Biochemist: How does a nanobody grip a helix crowded with acidic side chains, where a leucine and an alanine offer only a small nonpolar patch? That is the problem at this site on an acyl-CoA thioesterase from Aliikangiella.

The target is: MDAFNHINNTVYFRYFENARIEYFERTNINALMQKTKIGPILGETECKYLAPLTYPDKITVGAKVTEIKEKRFSQHYEVFSHKMNKVVAKGRGEIVYFNYADAQTCRIPDEILAAIDRLENQVAGER

The starting nanobody is: DVQLQASGGGSVQAGGSLRLSCVASQNTLSLDAIGWYRQVPGSQRERVALILPRRTLIAGSVEGRFTISRDNAKNSIYLQMNNLKPEDSAVYYCRAIKKDPYWGQGTQVTVSS

This is the structural model for those sequences.
């Protein structure tokens, strides 16, 4: 926290990570990785700071998939401040599918593609 | 619990066409995914095409030549294979996901030069 009681900007990447982990849980990515050693690795991430957060605040962090390719997918993140009633940060993550047993990239499994597609359909129907 | 019956394989000369059919034991709209894989002996099965609730996926190696489609009234999907090449020769399998994966029996496609 800086001299003006603002959140350190690196905390936003932790918010993105929490949302990404929740997403992976909902789509069974983590469970399949334990069984098969095939799972995600974060290739890139970025954050755009729109407004500073101050304590106390209630925040909501969202994640959605914006693009799917054979071996990777992209996520968009947003941080919403309930105190300010607006989005205060945006982010992006590039998720690469990886076979940890042979240390090579691999195709996203069908089960994961279907789970992502189903979850994104549910999110598209709600806001 | 999902049964899949694939058919339509056969022998064809290079440049020819074939249409594969897969009949599911239940409505394909109730499935999380359904599509086609192929396998050459000694290799892993390769995803060729997949239908998801909101999109379809086609492997880059067959893009522009193969088309996947669905007929909900017949609980069926199809793989239209045009401009076939010898490297397309394989056993083709229908695969579906409904919580768990299910495979159909293979149908042989043989493309002669």
């Amino acid at each position: 926290m800086d001299a003006f009681n603002h959140i350190n900007n690196t905390v936003y990447f932790r918010y993105f990570e929490n949302a990404r982990i929740e997403y992976f849980e909902r789509t069974n990515i983590n469970a399949l990785m334990q069984k098969t050693k095939i799972g995600p690795i974060l290739g890139e991430t970025e954050c755009k700071y729109l407004a500073p957060l101050t304590y106390p605040d209630k925040i909501t962090v969202g994640a959605k998939v914006t693009e799917i390719k054979e071996k990777r997918f992209s996520q968009h993140y947003e941080v919403f401040s309930h105190k300010m009633n607006k989005v205060v940060a945006k982010g992006r993550g590039e998720i690469v599918y990886f076979n940890y047993a042979d240390a090579q990239t691999c195709r996203i499994p069908d089960e994961i593609l279907a789970a992502i597609d189903r979850l994104e359909n549910q999110v598209a129907g709600e806001r | 619990d999902v049964q899949l019956q694939a058919s339509g394989g056969g022998s064809v000369q290079a440049g020819g066409s074939l249409r594969l059919s897969c009949v599911a034991s239940q409505n394909t709209l109730s499935l999380d995914a359904i599509g086609w894989y192929r396998q050459v002996p000694g290799s892993q099965r390769e995803r060729v095409a997949l239908i998801l609730p909101r999109r379809t996926l086609i492997a880059g190696s067959v893009e522009g030549r193969f088309t996947i489609s669905r007929d909900n009234a017949k609980n069926s999907i199809y793989l239209q294979m045009n401009n076939l090449k010898p490297e397309d020769s394989a056993v083709y399998y229908c695969r579906a996901i409904k919580k768990d994966p299910y495979w159909g029996q293979g149908t042989q496609v043989t493309v002669s030069s």

Structural biologist: The structures and binding outcomes here are all computed, with nothing measured. Numbering runs sequentially along each chain, without an antibody scheme.

Biochemist: Take Pro53 to Leu with Arg54 to Asn, in the nanobody's CDR2. Both old residues touch target Asp117; Arg54 also hydrogen-bonds to it through the backbone and touches target Asn121.

Structural biologist: Predicted affinity rises, and both edits are kept. Leu53 makes a backbone hydrogen bond to target Asp117, while Asn54 adds hydrogen bonds to Asp117 and Asn121. This richer network probably helps, though neither edit can be credited alone.

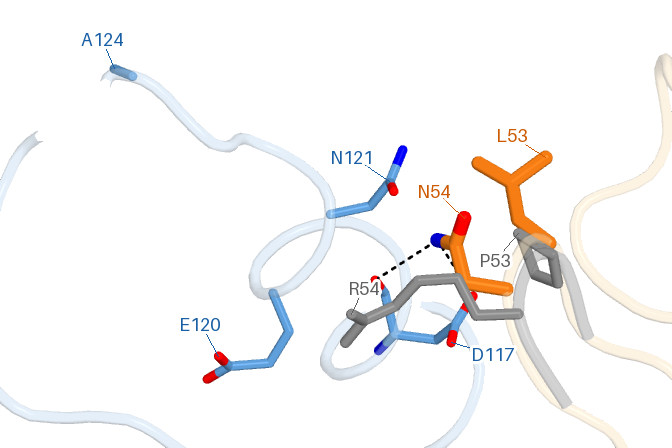
Pro53 to Leu and Arg54 to Asn near target Asp117 and Asn121, with old side chains gray, new ones orange and target residues blue. Here and below, any dashes link polar atoms that lie close in one sampled model; the text follows the consensus of the predictions, so the two can differ.

Biochemist: What about Asp32 to Ser in CDR1, with Asn54 to Thr? Asp32 forms a salt bridge with target Arg118, and Asn54 has those hydrogen bonds.

Structural biologist: This mutant ranks far lower than the best design so far. It cannot be placed reliably on the target, so blaming lost polar contacts is only a guess.

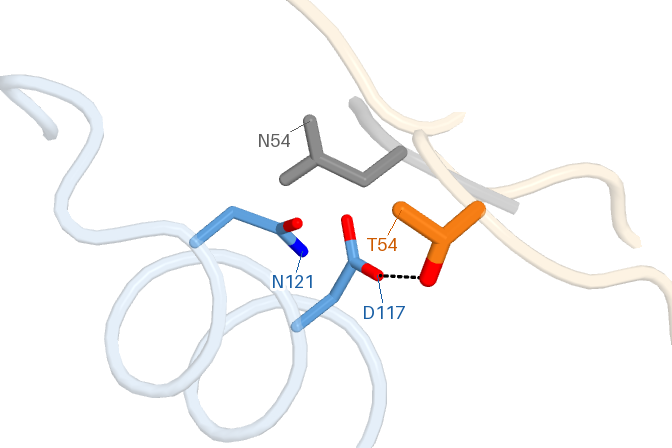
Asn54 to Thr beside target Asp117 and Asn121.

Biochemist: And Leu52 to Met with Leu57 to Val, in CDR2? Both leucines touch target Leu113, and Leu52 also meets target Ala114 and Asp117.

Structural biologist: The pair is predicted to strengthen binding and is carried forward. Met52 keeps those partners, and Val57 adds target Glu70. Elsewhere, binder Glu46 pairs with target Arg107, Leu50 reaches target Leu113 and Gly60 bonds to target Glu70, although Asn54 loses some contact with target Asp117. Flexible methionine and smaller valine may together let the surfaces settle differently.

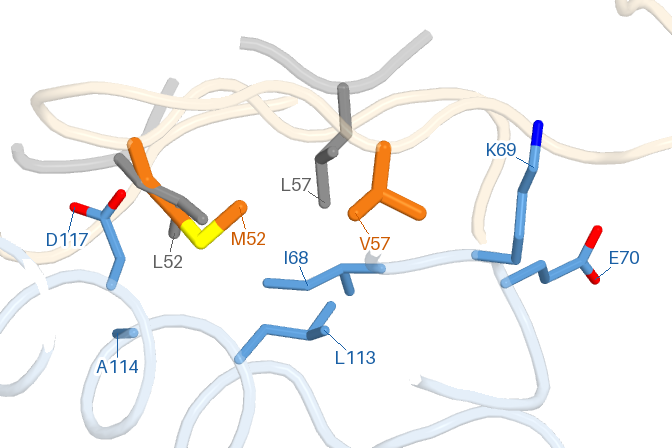
Leu52 to Met and Leu57 to Val near target Glu70, Leu113, Ala114 and Asp117.

Biochemist: Consider Asp32 to Thr with Leu53 to Phe. The aspartate pairs with target Arg118, and the leucine's backbone bonds to target Asp117.

Structural biologist: Predicted affinity falls. Phe53 keeps the backbone bond and touches target Asn121, but Thr32 only grazes target Asp117. Neutral threonine cannot replace the salt bridge, which may explain part of the loss.

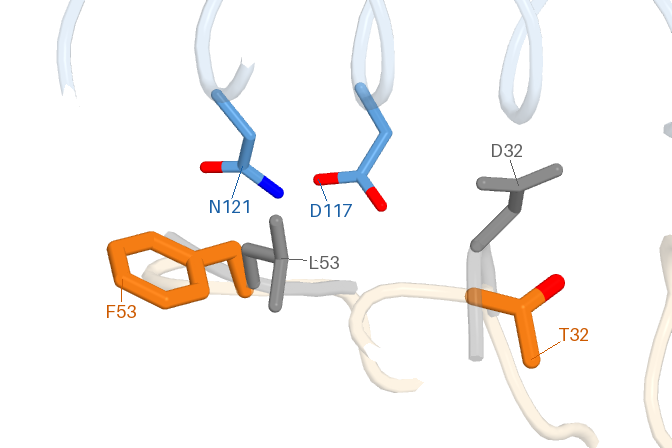
Asp32 to Thr and Leu53 to Phe near target Asp117 and Asn121, with the old binder overlaid on the new pose.

Biochemist: How about Val57 to Asp with Ala59 to Leu? Val57 rests against target Glu70 and Leu113, while Ala59 just brushes that glutamate.

Structural biologist: This is expected to be a much weaker binder. Asp57 pairs with target Arg107, but binder Glu46 loses that partner, and binder Arg55 loses its salt bridge to target Asp117. Leu59 hardly reaches the target. A carboxylate against target Leu113 may be costly to shield from water.

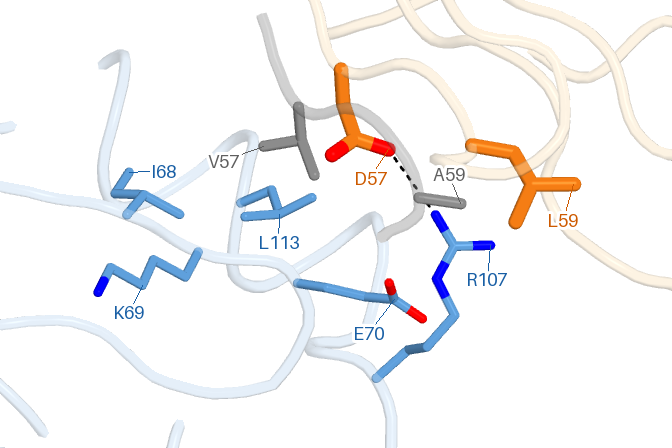
Val57 to Asp and Ala59 to Leu near target Glu70, Arg107 and Leu113.

Biochemist: What of Asn54 to Arg with Arg55 to Asp? Asn54 bonds to target Asp117 and Asn121, and Arg55 has its salt bridge to that aspartate.

Structural biologist: Predicted affinity is about unchanged, so neither edit is kept. Arg54 retains the backbone bond and touches target Glu120 and Asn121, while Asp55 lies against target Ile68. Keeping an arginine in the loop may offset the lost salt bridge.

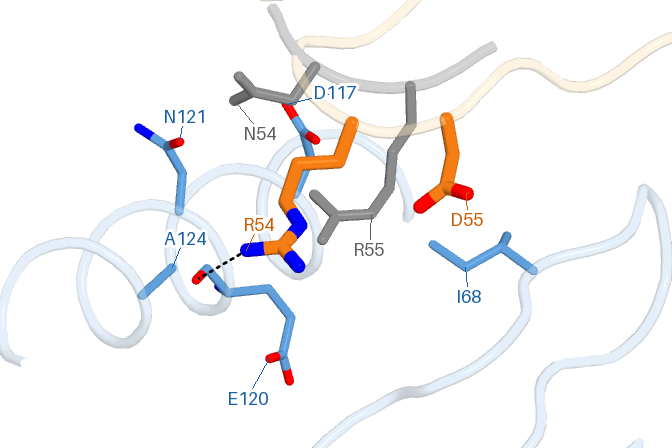
Asn54 to Arg and Arg55 to Asp near target Ile68, Asp117, Glu120 and Asn121.

Biochemist: And Leu50 to Met with Ile58 to Arg, also in CDR2? Leu50 covers target Asp110 and Leu113, whereas Ile58 only skims target Glu70.

Structural biologist: They are expected to reduce affinity. Met50 scarcely meets target Asp110, Arg58 finds no lasting partner, and binder Arg47 loses its hydrogen bond to the backbone of target Ile108. Looser packing around position 50 is a plausible contributor.

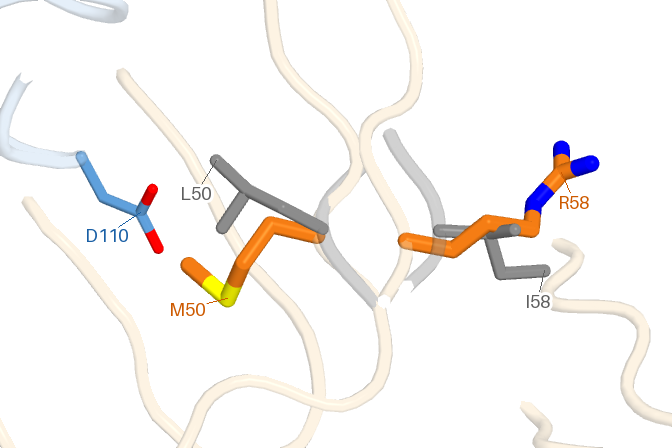
Leu50 to Met and Ile58 to Arg with target Asp110, the old binder overlaid on the new pose.

Biochemist: Take Ser30 to Thr with Leu53 to Pro. Ser30, in CDR1, has no regular partner, and Leu53 has its backbone bond to target Asp117.

Structural biologist: The mutant ranks lower. Thr30 stays unengaged, Pro53 only grazes target Asp117, and binder Asp32 loses its salt bridge. Proline has no backbone amide hydrogen to donate, which probably explains the missing hydrogen bond.

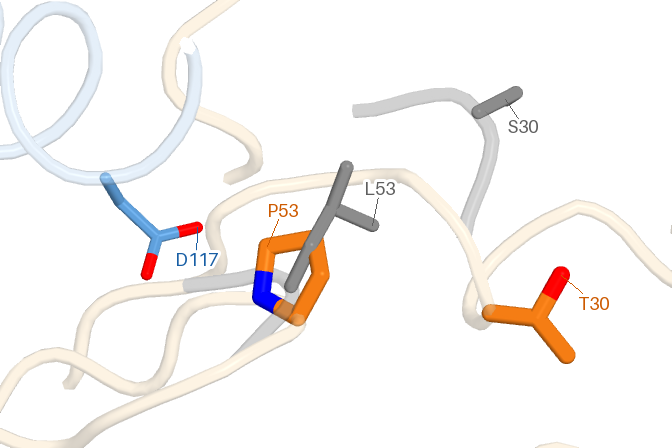
Ser30 to Thr and Leu53 to Pro, shown with target Asp117.

Biochemist: What does Pro101 to Tyr do? This CDR3 proline makes no consistent contact with the target.

Structural biologist: It ranks about the same, and proline stays. Tyr101 hydrogen-bonds to target Glu111, but that bond may do little more than replace one to water.

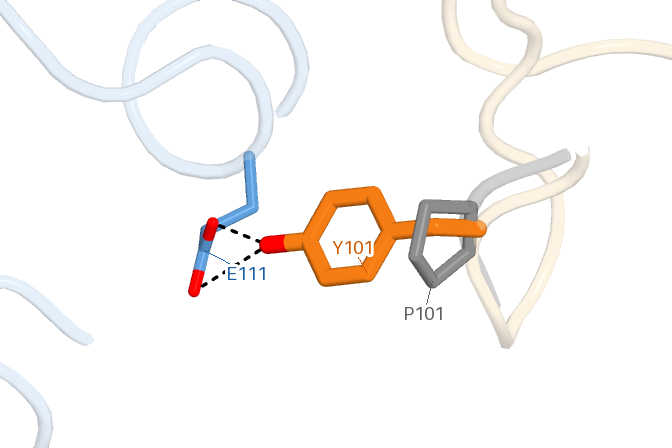
Pro101 to Tyr beside target Glu111.

Biochemist: And Leu53 to Phe with Arg55 to Leu? Both old residues hold target Asp117, by a backbone bond and a salt bridge respectively.

Structural biologist: Predicted affinity falls sharply. Phe53 keeps its bond and touches target Asn121 and Ala124, while Leu55 meets target Ile68. Salt bridges disappear at binder positions 32, 46 and 55, and the added nonpolar contact apparently cannot compensate.

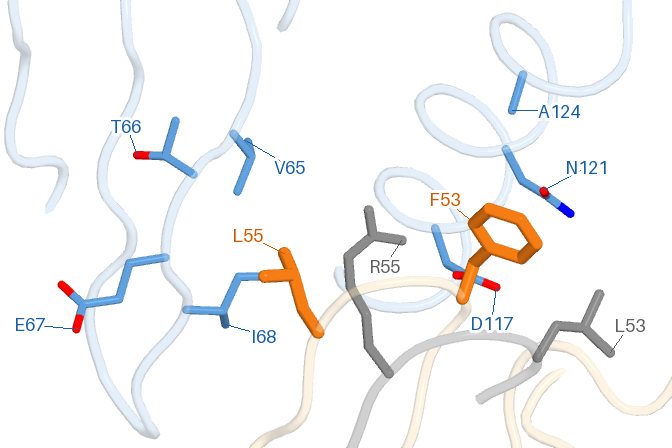
Leu53 to Phe and Arg55 to Leu near target Ile68, Asp117, Asn121 and Ala124.

Biochemist: How about Ile97 to Leu in CDR3? In the best design so far, Ile97 lies against target Asp110.

Structural biologist: It is expected to enhance affinity, and it is kept. Leu97 rests on target Glu111, and binder Asn54 regains a hydrogen bond and packing with target Asp117, though binder Glu46 loses its salt bridge. Moving the side chain's branch point may seat the helix better.

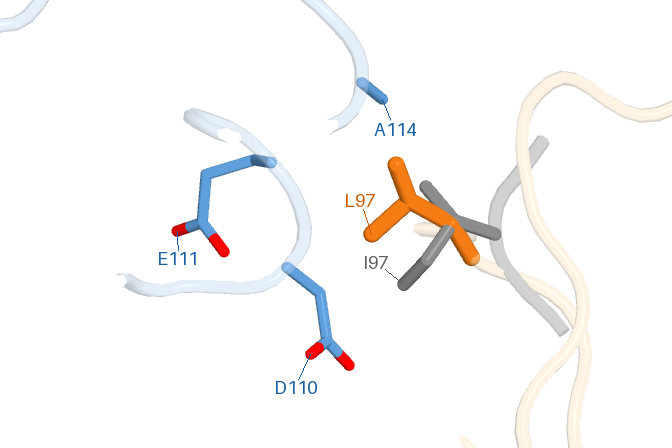
Ile97 to Leu near target Asp110, Glu111 and Ala114.

Biochemist: On that background, what about Ile34 to Met in CDR1, with Pro101 to Tyr? Neither old residue reliably touches the target.

Structural biologist: Predicted affinity holds level, so both edits are dropped. Met34 remains out of contact, while Tyr101 touches target Asp110 and hydrogen-bonds to target Glu111. Again, the cost of displacing water may cancel the new bonds.

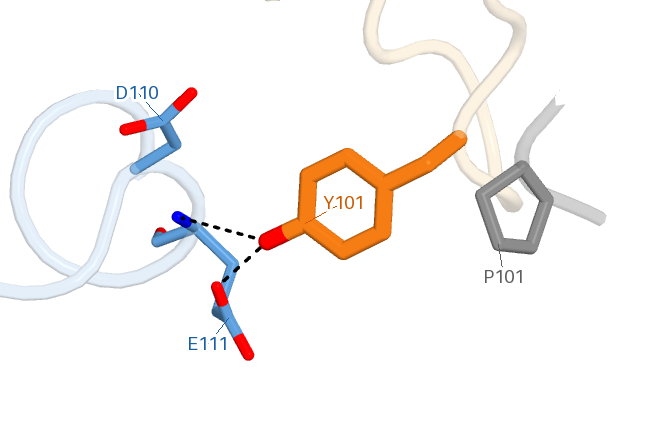
Pro101 to Tyr near target Asp110 and Glu111, with the old binder overlaid on the new pose.

Biochemist: Consider Leu50 to Lys, where the leucine sits against target Asp110 and Leu113.

Structural biologist: It ranks far lower, with no trustworthy pose to read contacts from. Lysine might seem a good partner for aspartate, but this position probably needs a snug nonpolar group, and burying a charge is expensive.

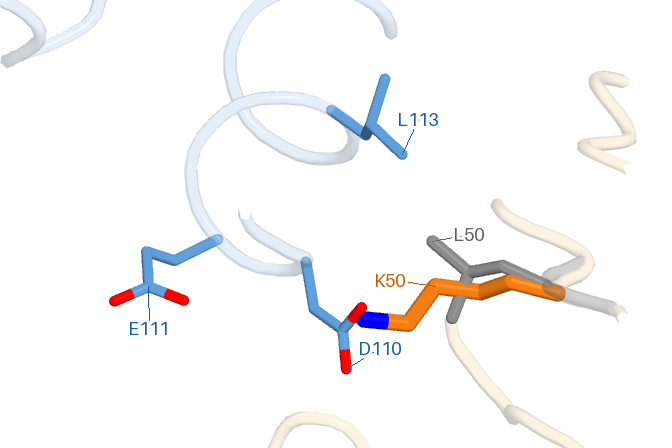
Leu50 to Lys near target Asp110, Glu111 and Leu113, with the mutant overlaid on the earlier pose.

Biochemist: And Lys99 to Gly? That CDR3 lysine has no stable partner on the target.

Structural biologist: Predicted binding is essentially unchanged, and lysine stays. Gly99 is equally unengaged, although binder Arg95 gains a salt bridge to target Glu111. The side chain at 99 seems to matter little.

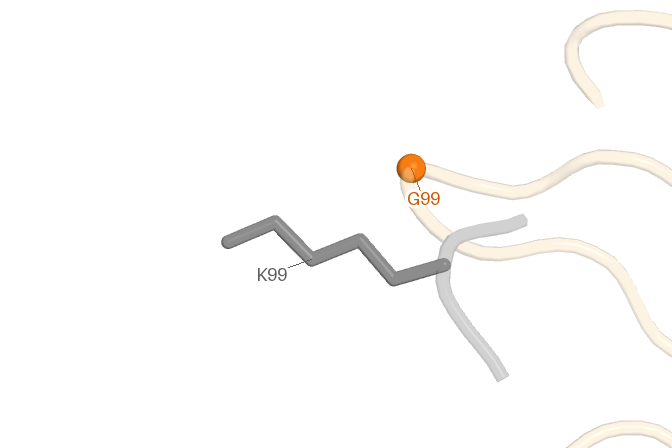
Lys99 to Gly, with the old binder overlaid on the new pose and no target residue near enough to draw.

Biochemist: What about Leu50 to Tyr, replacing that same contact with target Asp110 and Leu113?

Structural biologist: It is predicted to weaken binding greatly. Tyr50 touches the same residues, while binder Asn54 loses a hydrogen bond and packing with target Asp117. The contacts hardly explain so large a drop; perhaps the ring fits poorly where leucine fits well.

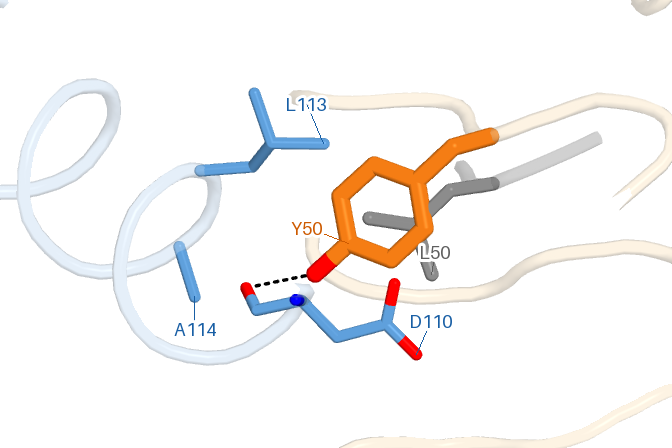
Leu50 to Tyr near target Asp110, Leu113 and Ala114.

Biochemist: Take Asn54 to Asp. The asparagine now hydrogen-bonds to target Asp117 and lies against target Asn121.

Structural biologist: The mutant is expected to be a far weaker binder, and its placement is too uncertain to describe. Aspartate has nearly the same shape but swaps a hydrogen-bond donor for a negative charge, which target Asp117 and Glu120 would probably repel.

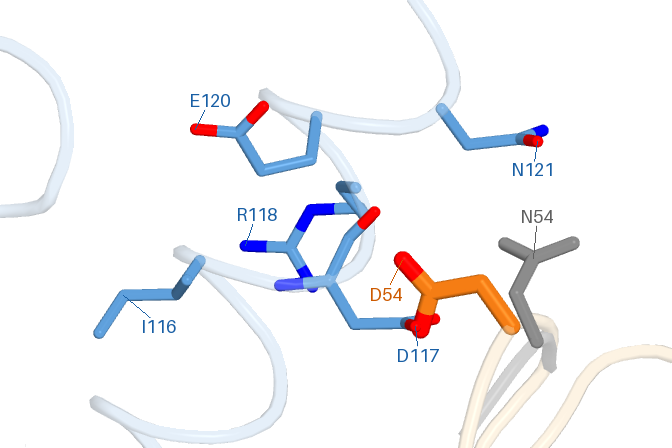
Asn54 to Asp near target Asp117, Glu120 and Asn121, with the mutant overlaid on the earlier pose.

Biochemist: How about Asp32 to Ser with Leu97 to Phe? Asp32 pairs with target Arg118, and Leu97 touches target Glu111.

Structural biologist: Predicted affinity falls steeply. Ser32 has no lasting contact, Phe97 shifts onto target Asp110 and Ala114, and binder Leu50 and Met52 lose those respective partners. Both the missing salt bridge and crowding by the ring could contribute.

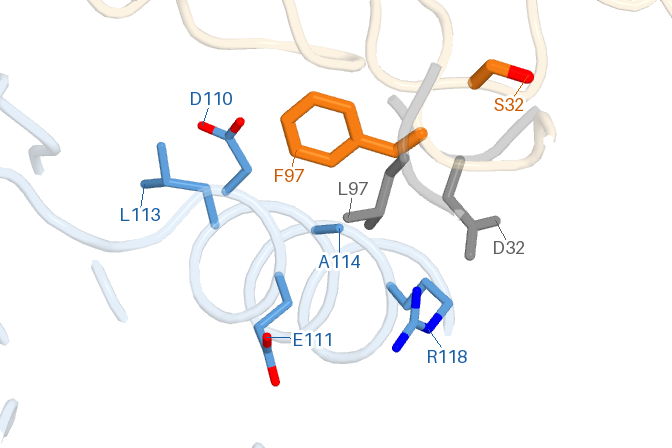
Asp32 to Ser and Leu97 to Phe near target Asp110, Glu111, Ala114 and Arg118.

Biochemist: And Asn54 to Leu, replacing the amide that meets target Asp117 and Asn121?

Structural biologist: That is expected to reduce affinity. Leu54 keeps the backbone bond and touches target Asp117, Glu120 and Asn121, but its side chain cannot hydrogen-bond. This polar corner seems to prefer a donor.

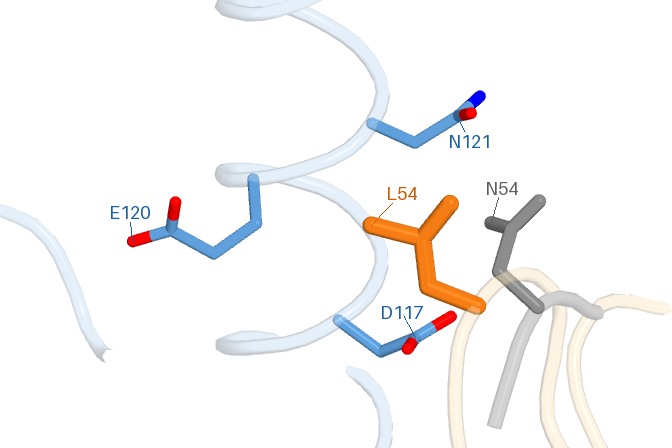
Asn54 to Leu near target Asp117, Glu120 and Asn121.

Biochemist: What of Arg55 to Gln with Leu97 to Pro? Arg55 holds target Asp117 through a salt bridge and hydrogen bonds, and Leu97 rests on target Glu111.

Structural biologist: The mutant ranks much lower. Gln55 turns to target Glu67 and Ile68, Pro97 touches target Asp110, and binder Asn54 loses its backbone bond to target Asp117. CDR2 appears to loosen its hold on the helix, though either edit could be responsible.

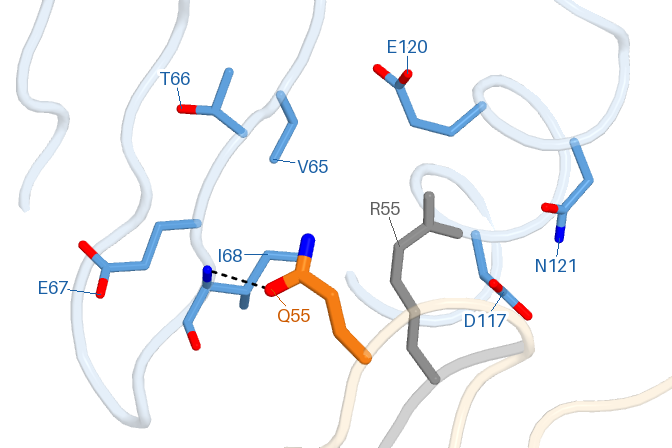
Arg55 to Gln near target Glu67, Ile68 and Asp117.

Biochemist: Which design comes out best overall?

Structural biologist: The one combining Leu52 to Met, Pro53 to Leu, Arg54 to Asn, Leu57 to Val and Ile97 to Leu. It ranks far higher than the start, and its interface is predicted with moderate confidence.

Its sequence is: DVQLQASGGGSVQAGGSLRLSCVASQNTLSLDAIGWYRQVPGSQRERVALIMLNRTVIAGSVEGRFTISRDNAKNSIYLQMNNLKPEDSAVYYCRALKKDPYWGQGTQVTVSS

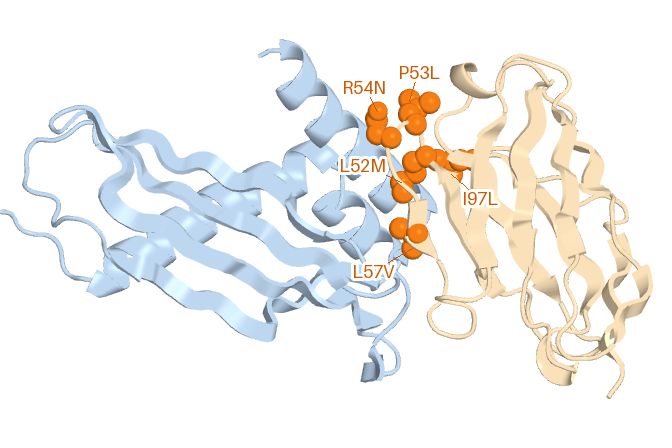
The whole final complex, with the target pale blue, the binder pale orange and side chains that differ from the start as orange spheres.

Biochemist: So what does this target want from a binder?

Structural biologist: The predictions favor a closely fitted nonpolar center with polar anchors around it. Binder Leu50, Met52 and Val57 cover target Leu113, while Leu97 lies against target Glu111. The binder's backbone from 53 to 55 bonds to target Asp117, supported by a hydrogen-bond donor at 54 and an arginine in the loop. Acidic Asp32 on the binder pairs with target Arg118, and framework Tyr37 and Arg47, which no edit tests, hold target Asp110.

The predictions disfavor lysine or a bulky tyrosine at 50, and an acidic or nonpolar side chain at 54. With less certainty, because the edits come in pairs, they also argue against removing the charge at 32, proline at 53 or 97, phenylalanine at either, aspartate at 57, and leaving both 54 and 55 without arginine. Extra hydrogen bonds from position 101 bring no predicted gain, so preserving the central fit and its anchors appears to matter more than adding contacts.